Client: Which surface of the target does this antibody Fv cover?

Consultant: The target is a bacterial TfoX N-terminal domain-containing protein. The Fv covers a loop and the helical stretches beside it, where charged side chains lie near aromatic and aliphatic ones.

Client: Here is the target: MKPNLKNKYLEKIQGIVFDARPRLSSSSHQLEFKNCFGAVAGYLDNQIFITCGKFGLALRLPPKSLDKLFEQRGVKTLKYFKNGHIKKEYAVIPKYLLEDKIGFKKLIDKSILFAKK

And the starting Fv: VH: EVQLVESGGGLVQPGRSLRLSCAASGFTFSKYPMHWVRQVPGKGLEWVSGITRDGKRTGYVKSVKGRFTISRDNAKNSLYLQMNSLRAEDTALYYCVKSSESDDGEVNELSWGQGTLVTVSS VL: DIQMTQSPSTLSASVGDRVTITCRASQSIYKLLAWYQQKPGKAPKFLIYKASNLARGTPSRFSGSGDGTEFSLTISSLQPDDFATYYCLEYFLFRPTFGQGTKVEIK

A model of the two together, with the target as the first chain:
Amino acid sequence: MKPNLKNKYLEKIQGIVFDARPRLSSSSHQLEFKNCFGAVAGYLDNQIFITCGKFGLALRLPPKSLDKLFEQRGVKTLKYFKNGHIKKEYAVIPKYLLEDKIGFKKLIDKSILFAKK
Amino acid sequence: EVQLVESGGGLVQPGRSLRLSCAASGFTFSKYPMHWVRQVPGKGLEWVSGITRDGKRTGYVKSVKGRFTISRDNAKNSLYLQMNSLRAEDTALYYCVKSSESDDGEVNELSWGQGTLVTVSS
Amino acid sequence: DIQMTQSPSTLSASVGDRVTITCRASQSIYKLLAWYQQKPGKAPKFLIYKASNLARGTPSRFSGSGDGTEFSLTISSLQPDDFATYYCLEYFLFRPTFGQGTKVEIK
Repeated sequence: MKPNLKNKYLEKIQGIVFDARPRLSSSSHQLEFKNCFGAVAGYLDNQIFITCGKFGLALRLPPKSLDKLFEQRGVKTLKYFKNGHIKKEYAVIPKYLLEDKIGFKKLIDKSILFAKK
Repeated sequence: EVQLVESGGGLVQPGRSLRLSCAASGFTFSKYPMHWVRQVPGKGLEWVSGITRDGKRTGYVKSVKGRFTISRDNAKNSLYLQMNSLRAEDTALYYCVKSSESDDGEVNELSWGQGTLVTVSS
Repeated sequence: DIQMTQSPSTLSASVGDRVTITCRASQSIYKLLAWYQQKPGKAPKFLIYKASNLARGTPSRFSGSGDGTEFSLTISSLQPDDFATYYCLEYFLFRPTFGQGTKVEIK
């Protein structure tokens, strides 16, 4: 059996969300993952908060959080395509920040809160 | 081979201005952030200013903010530091510095020029 | 803003000694710390990145360790070429911050 390319990103994003917020899927919020331009996006109550694709893993975040993140090494703007437009409300999170369990949980919590607006 | 050649240093009186230049070669200049780092003779290294690859974001150490302006011209492979209202404590050897960042951000190698000496004295 | 505190300021040692230099960050910088060696009249030389990885050409007697806020550089057996000033550098933020330096000199 060969995995579908979309299944690869789905497995990755689901694992990341579960590791950070294991009880999110059993909460009162509607958690869904949908295809998006060759990537997978995570939605909470129909609002996107996270996406995973060729670019890596990106969070949708408020402007103050983005300003702070973009000062940190390896944080990048999100483009779904090499020559595409920058998605303004997103930051691509480098591996060392993903591996910071406490710090990443705080970031994903901010992303979830931002998505509820 | 990365080459960074600073110029524009010299002896100036307090309150005057100087403009430092750095000519870069041996790499694609527009791909890398650039910095100015200074060193008082016999003392440690101090980051002065930095600029992103596209020139849209800049940073300054507190002691020079409002007086110094970093800029770059990617078409001319050049980095600049405009230094206004110079003070005696700005006396130092000024290095042009290239930041070679890996794609994942986990490696950052600095490449240094030879420096240009700025002396601010009455 | 991140502050880097390096100690000692000066270290007197003999050839063959094991020397250790420490560097402390005012906040977590993960492993994003480099070490540089500088000799008089020369630009700093890249020794170690990501706290413990030897740069190309760095002798194996050099080692680094640390994560978060506490870091060290160790020279297992000091050689004549190692008498120099050593700087730690955090590169977690866009604006890097140097430690104040440690001069390693002949006893």

How should I read your answers?

Consultant: The structures and every shift in binding are computed predictions, with no measurement to confirm them. Each step is compared with the baseline, the best design so far. Numbering is sequential along each chain. Antibody residues carry VH or VL, and the rest belong to the target.

Client: What does VH D103N, in CDR-H3, do?

Consultant: By the model, it makes the Fv much less likely to bind. VH Asp103 hydrogen-bonds to Lys76 through its backbone, and with asparagine the complex has no reliable arrangement. Asparagine has the same backbone, so the loss of negative charge near the lysine may be the cause.

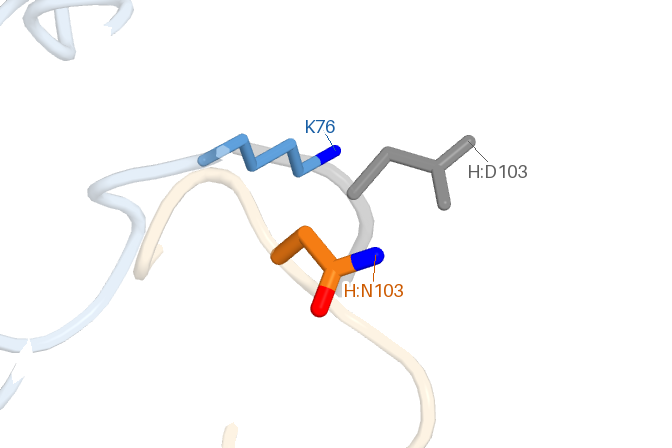
VH D103N overlaid on the earlier pose near target Lys76, with the old side chain gray, the new one orange and target residues blue. The close-ups each come from a single predicted structure, whose polar contacts are dashed; only those that persist from model to model count as bonds in the text.

Client: And VL F92N, in CDR-L3?

Consultant: Binding is predicted to be far less likely. VL Phe92 rests against Gln72 and Tyr96 and shares a main-chain hydrogen bond with Arg73. The variant cannot be placed with confidence, probably because a small amide cannot replace the ring's broad packing surface.

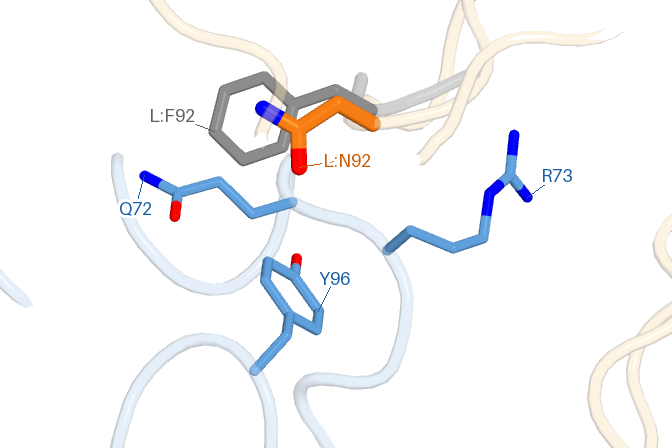
VL F92N overlaid on the earlier pose, with target Gln72, Arg73 and Tyr96.

Client: What about VL F94G, in the same loop?

Consultant: The model rates it much less likely to bind. VL Phe94 pairs its backbone with that of Glu71, while the glycine variant finds no convincing fit. Glycine could make that bond too, but having no side chain may leave the loop too flexible.

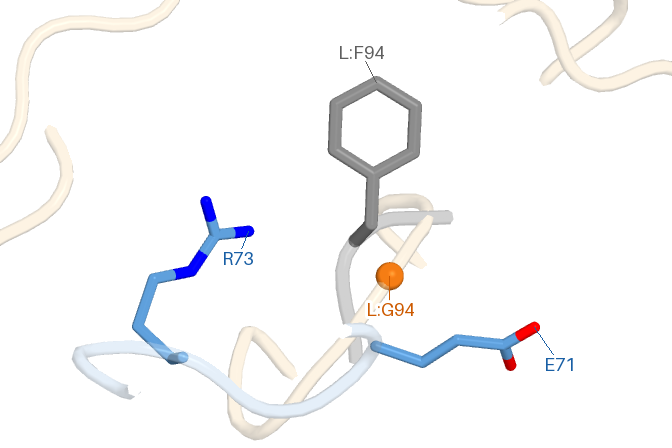
VL F94G overlaid on the earlier pose, with target Glu71 and Arg73.

Client: How does VH D104M fare in CDR-H3?

Consultant: It is far less likely to bind, by the model. VH Asp104 only grazes Gly74 and Pro94, yet methionine leaves the docking uncertain. Such faint contacts do not explain so large a loss.

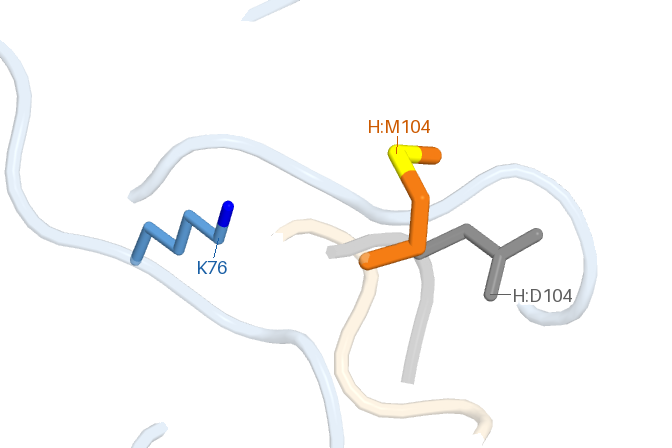
VH D104M beside target Lys76.

Client: What happens with VL Y91L, in CDR-L3?

Consultant: The predicted chance of binding falls sharply. The backbone of VL Tyr91 hydrogen-bonds to Arg73, and no dependable complex emerges with leucine. The ring may help hold that backbone in position.

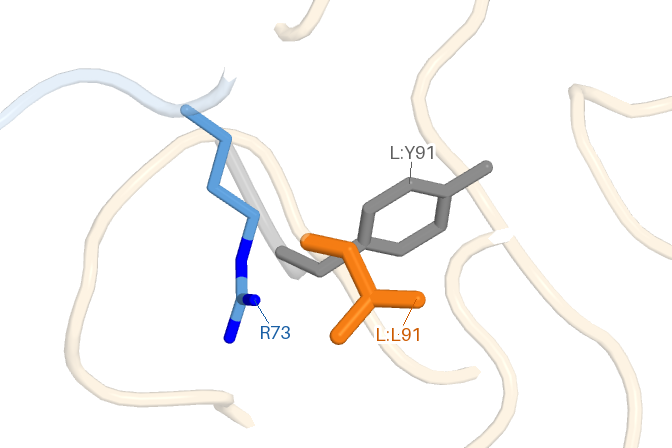
VL Y91L beside target Arg73.

Client: And VH E101N, in CDR-H3?

Consultant: That mutation is much less likely to bind in the model. VH Glu101 lies against Arg73, forms a salt bridge with it and hydrogen-bonds to the Gly74 backbone. With asparagine the binding geometry is unresolved, plausibly because a shorter, neutral side chain cannot keep the charge pair.

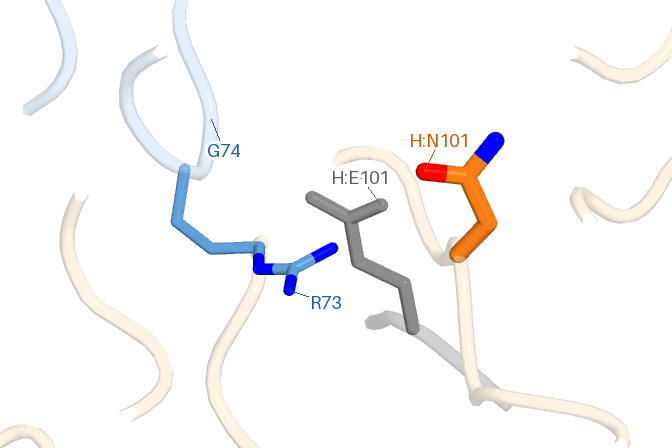
VH E101N overlaid on the earlier pose, with target Arg73 and Gly74.

Client: What does VL Y30S do in CDR-L1?

Consultant: Binding becomes far less likely, by the model. VL Tyr30 lies across Tyr96, Leu97 and Asp100 and hydrogen-bonds to that aspartate. Serine yields no trustworthy placement. It still offers a hydroxyl, but is presumably too small to cover the patch.

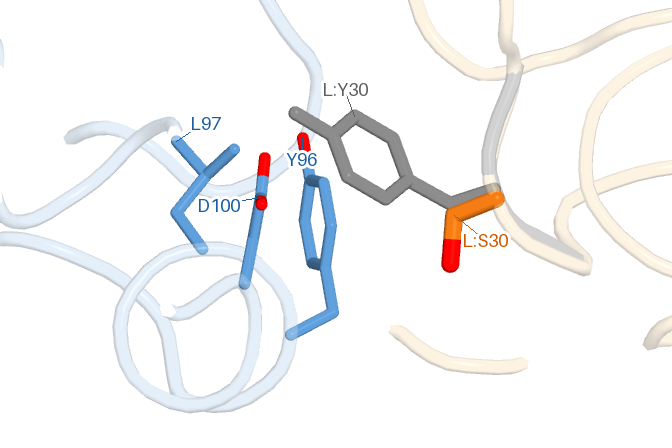
VL Y30S overlaid on the earlier pose, with target Tyr96, Leu97 and Asp100.

Client: And VL Y30W?

Consultant: The model finds it much less likely to bind. The tyrosine's contacts with Tyr96, Leu97 and Asp100 give way to an ill-defined complex. Tryptophan is aromatic, but its double ring may be too bulky here.

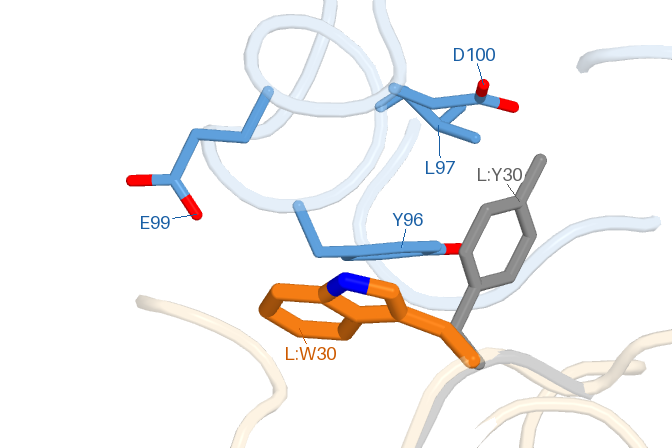
VL Y30W overlaid on the earlier pose, with target Tyr96, Leu97, Glu99 and Asp100.

Client: And VL Y30F?

Consultant: This Fv is more likely to bind, by the model, and becomes the baseline. VL Phe30 keeps the packing against Tyr96, Leu97 and Asp100 and gives up the hydrogen bond. Together with serine and tryptophan, this suggests that the patch suits a single ring. The hydroxyl's bond may not repay the cost of removing it from water.

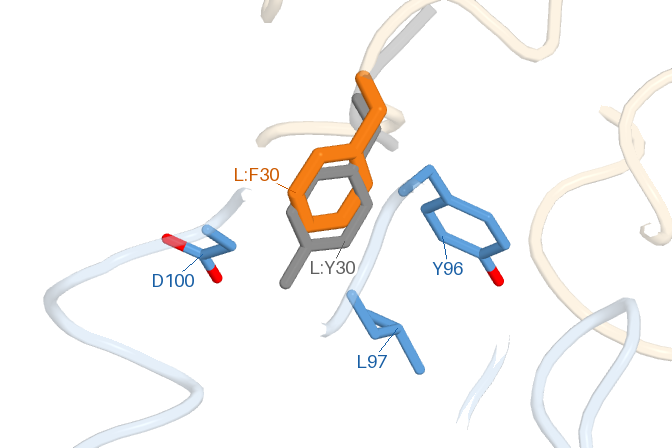
VL Y30F with target Tyr96, Leu97 and Asp100.

Client: On that baseline, what about VL P96M in CDR-L3?

Consultant: Binding is predicted to be more likely, so this mutation is carried forward too. VL Pro96 has no consistent contact with the target, and methionine just brushes Arg73. That touch explains little, though replacing proline might let the loop settle differently.

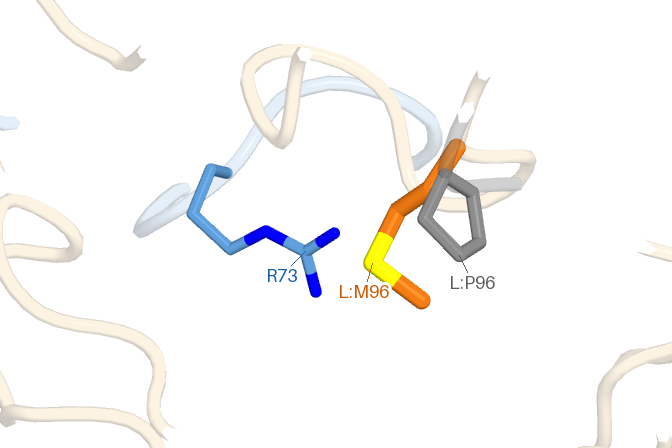
VL P96M beside target Arg73.

Client: How does VL Y91D fare?

Consultant: By the model, it is far less likely to bind. In this baseline VL Tyr91 both presses against Arg73 and bonds to it through the backbone. Aspartate keeps the bond and trades the packing for a salt bridge, while VH Asn108 also comes against Arg73. Since leucine fares badly too, the ring seems to give support that neither an aliphatic group nor a charge pair replaces.

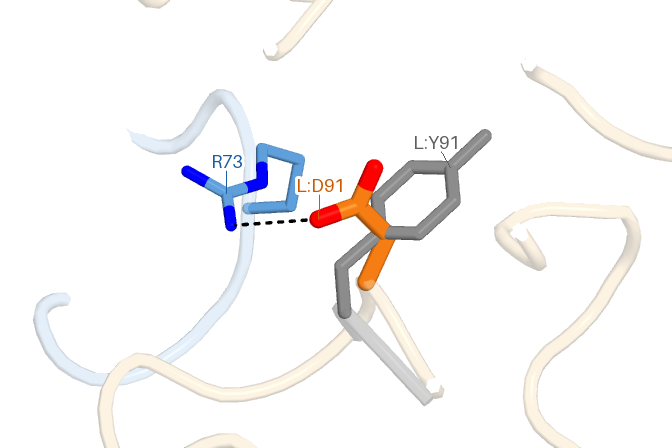
VL Y91D beside target Arg73.

Client: What about VH E106D, in CDR-H3?

Consultant: The model makes binding less likely. VH Glu106 leans on Tyr96, whereas aspartate holds no lasting contact, and VL Leu93 also loses its packing against Gln72. The charge is unchanged, so the shorter reach is the probable cause.

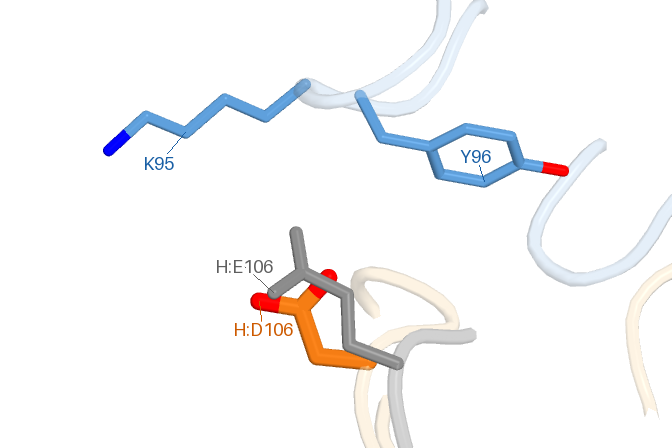
VH E106D with target Lys95 and Tyr96.

Client: What does VL L93D do in CDR-L3?

Consultant: It leaves the Fv much less likely to bind, according to the model. VL Leu93 nestles against Glu71 and Gln72, and its backbone hydrogen-bonds to Arg73. With aspartate there is no clear docking. It probably sacrifices the packing and brings a repelling charge close to Glu71.

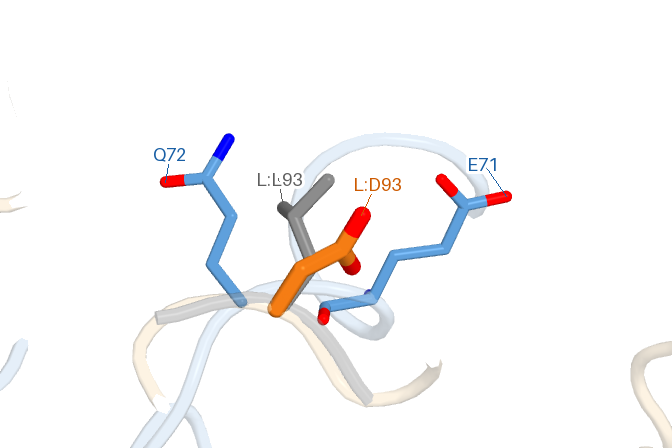
VL L93D overlaid on the earlier pose, with target Glu71 and Gln72.

Client: And VL L93V?

Consultant: That variant is predicted to be less likely to bind. Valine retains the backbone bond to Arg73 but loses leucine's packing against Glu71 and Gln72. Staying nonpolar appears to limit the damage, but valine seems too short.

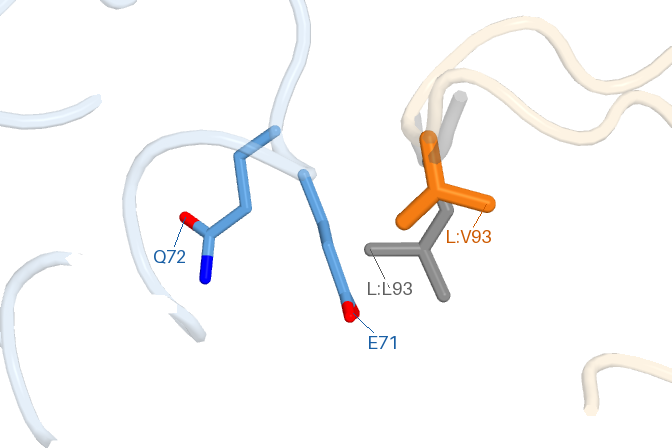
VL L93V with target Glu71 and Gln72.

Client: What happens with VL F94H?

Consultant: The Fv is more likely to bind, by the model, and the mutation joins the baseline. VL His94 keeps the main-chain bond with Glu71, adds packing against Glu71 and Arg73, and hydrogen-bonds to Arg73. It plausibly preserves the support that glycine lacks while offering a polar ring atom that phenylalanine cannot.

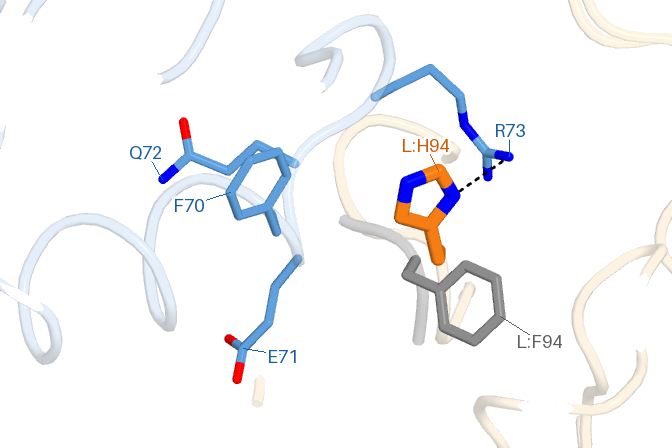
VL F94H with target Phe70, Glu71, Gln72 and Arg73.

Client: How does VH G105Q fare in CDR-H3?

Consultant: This step lowers the predicted likelihood of binding. VH Gly105 only skims Arg73 and Gly74, while glutamine sits against Pro94 and Tyr96 and hydrogen-bonds to the Lys95 backbone. VH Ser102 gains a main-chain bond with Gly74, VH Asp103 meets Lys76, and VL Tyr91 gains packing against Arg73.

However, Arg73 loses its salt bridge with VH Glu101 and its hydrogen bonds with VL His94 and the VL Leu93 backbone. Those bonds apparently outweigh the added contacts.

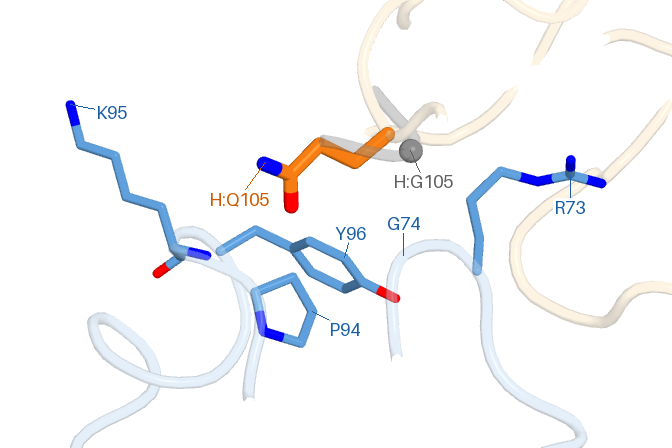
VH G105Q with target Arg73, Gly74, Pro94, Lys95 and Tyr96.

Client: And VH E101R?

Consultant: Binding is far less likely, by the model. The packing and salt bridge of VH Glu101 dwindle to a glancing contact with Arg73, which also loses its bonds with VL His94 and the VL Leu93 backbone. New packing of VL Leu32 against Arg73 and VL His94 against Gln72 does not compensate. Like charges presumably repel, and together with asparagine this points to a need for an acid here.

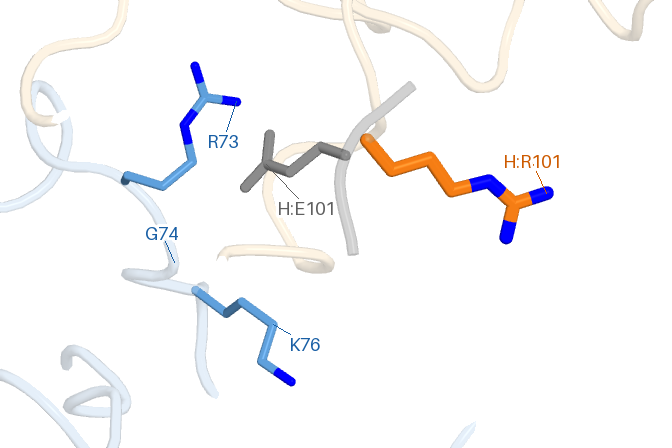
VH E101R with target Arg73, Gly74 and Lys76.

Client: Which design comes out best overall?

Consultant: The one carrying VL Y30F + VL P96M + VL F94H. By the model it is much more likely to bind than the starting Fv, and its interface is predicted with confidence.

Its sequence is: VH: EVQLVESGGGLVQPGRSLRLSCAASGFTFSKYPMHWVRQVPGKGLEWVSGITRDGKRTGYVKSVKGRFTISRDNAKNSLYLQMNSLRAEDTALYYCVKSSESDDGEVNELSWGQGTLVTVSS VL: DIQMTQSPSTLSASVGDRVTITCRASQSIFKLLAWYQQKPGKAPKFLIYKASNLARGTPSRFSGSGDGTEFSLTISSLQPDDFATYYCLEYFLHRMTFGQGTKVEIK

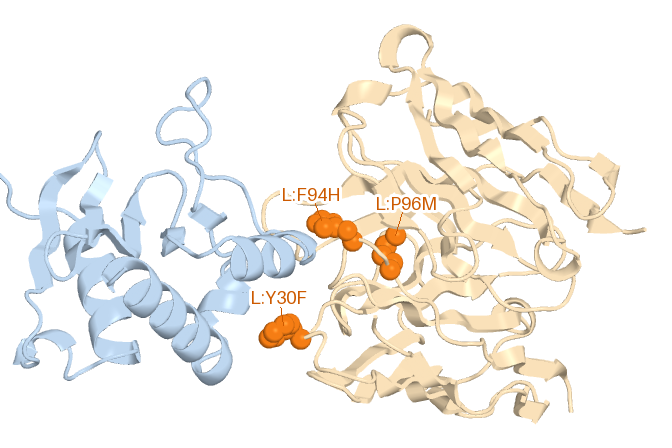
The whole final complex, with the target pale blue, the binder pale orange and side chains that differ from the start as orange spheres.

Client: So what does this target want from a binder?

Consultant: The predictions favor an interface built around Arg73. Glutamate at VH 101 pairs with its charge, the backbone of VL 91 to 93 hydrogen-bonds to it, and histidine at VL 94 engages both it and Glu71. Along that loop they favor tyrosine at VL 91, phenylalanine at VL 92, leucine's nonpolar reach at VL 93 and, for less clear reasons, methionine over proline at VL 96.

The neighbouring patch around Tyr96 and Leu97 is best covered by a plain phenyl ring at VL 30, with VL Leu32 and VL Phe92 also lying against Tyr96. In CDR-H3, the predictions favor keeping VH Asp103, VH Asp104, VH Gly105 and VH Glu106, even where their contacts look minor.

They argue against removing the rings at VL 30, 91, 92 or 94, enlarging the one at VL 30, putting a short or acidic residue at VL 93, and neutralizing or reversing the charge at VH 101. They also disfavor extra contacts that come at the cost of the existing packing and bonds around Arg73.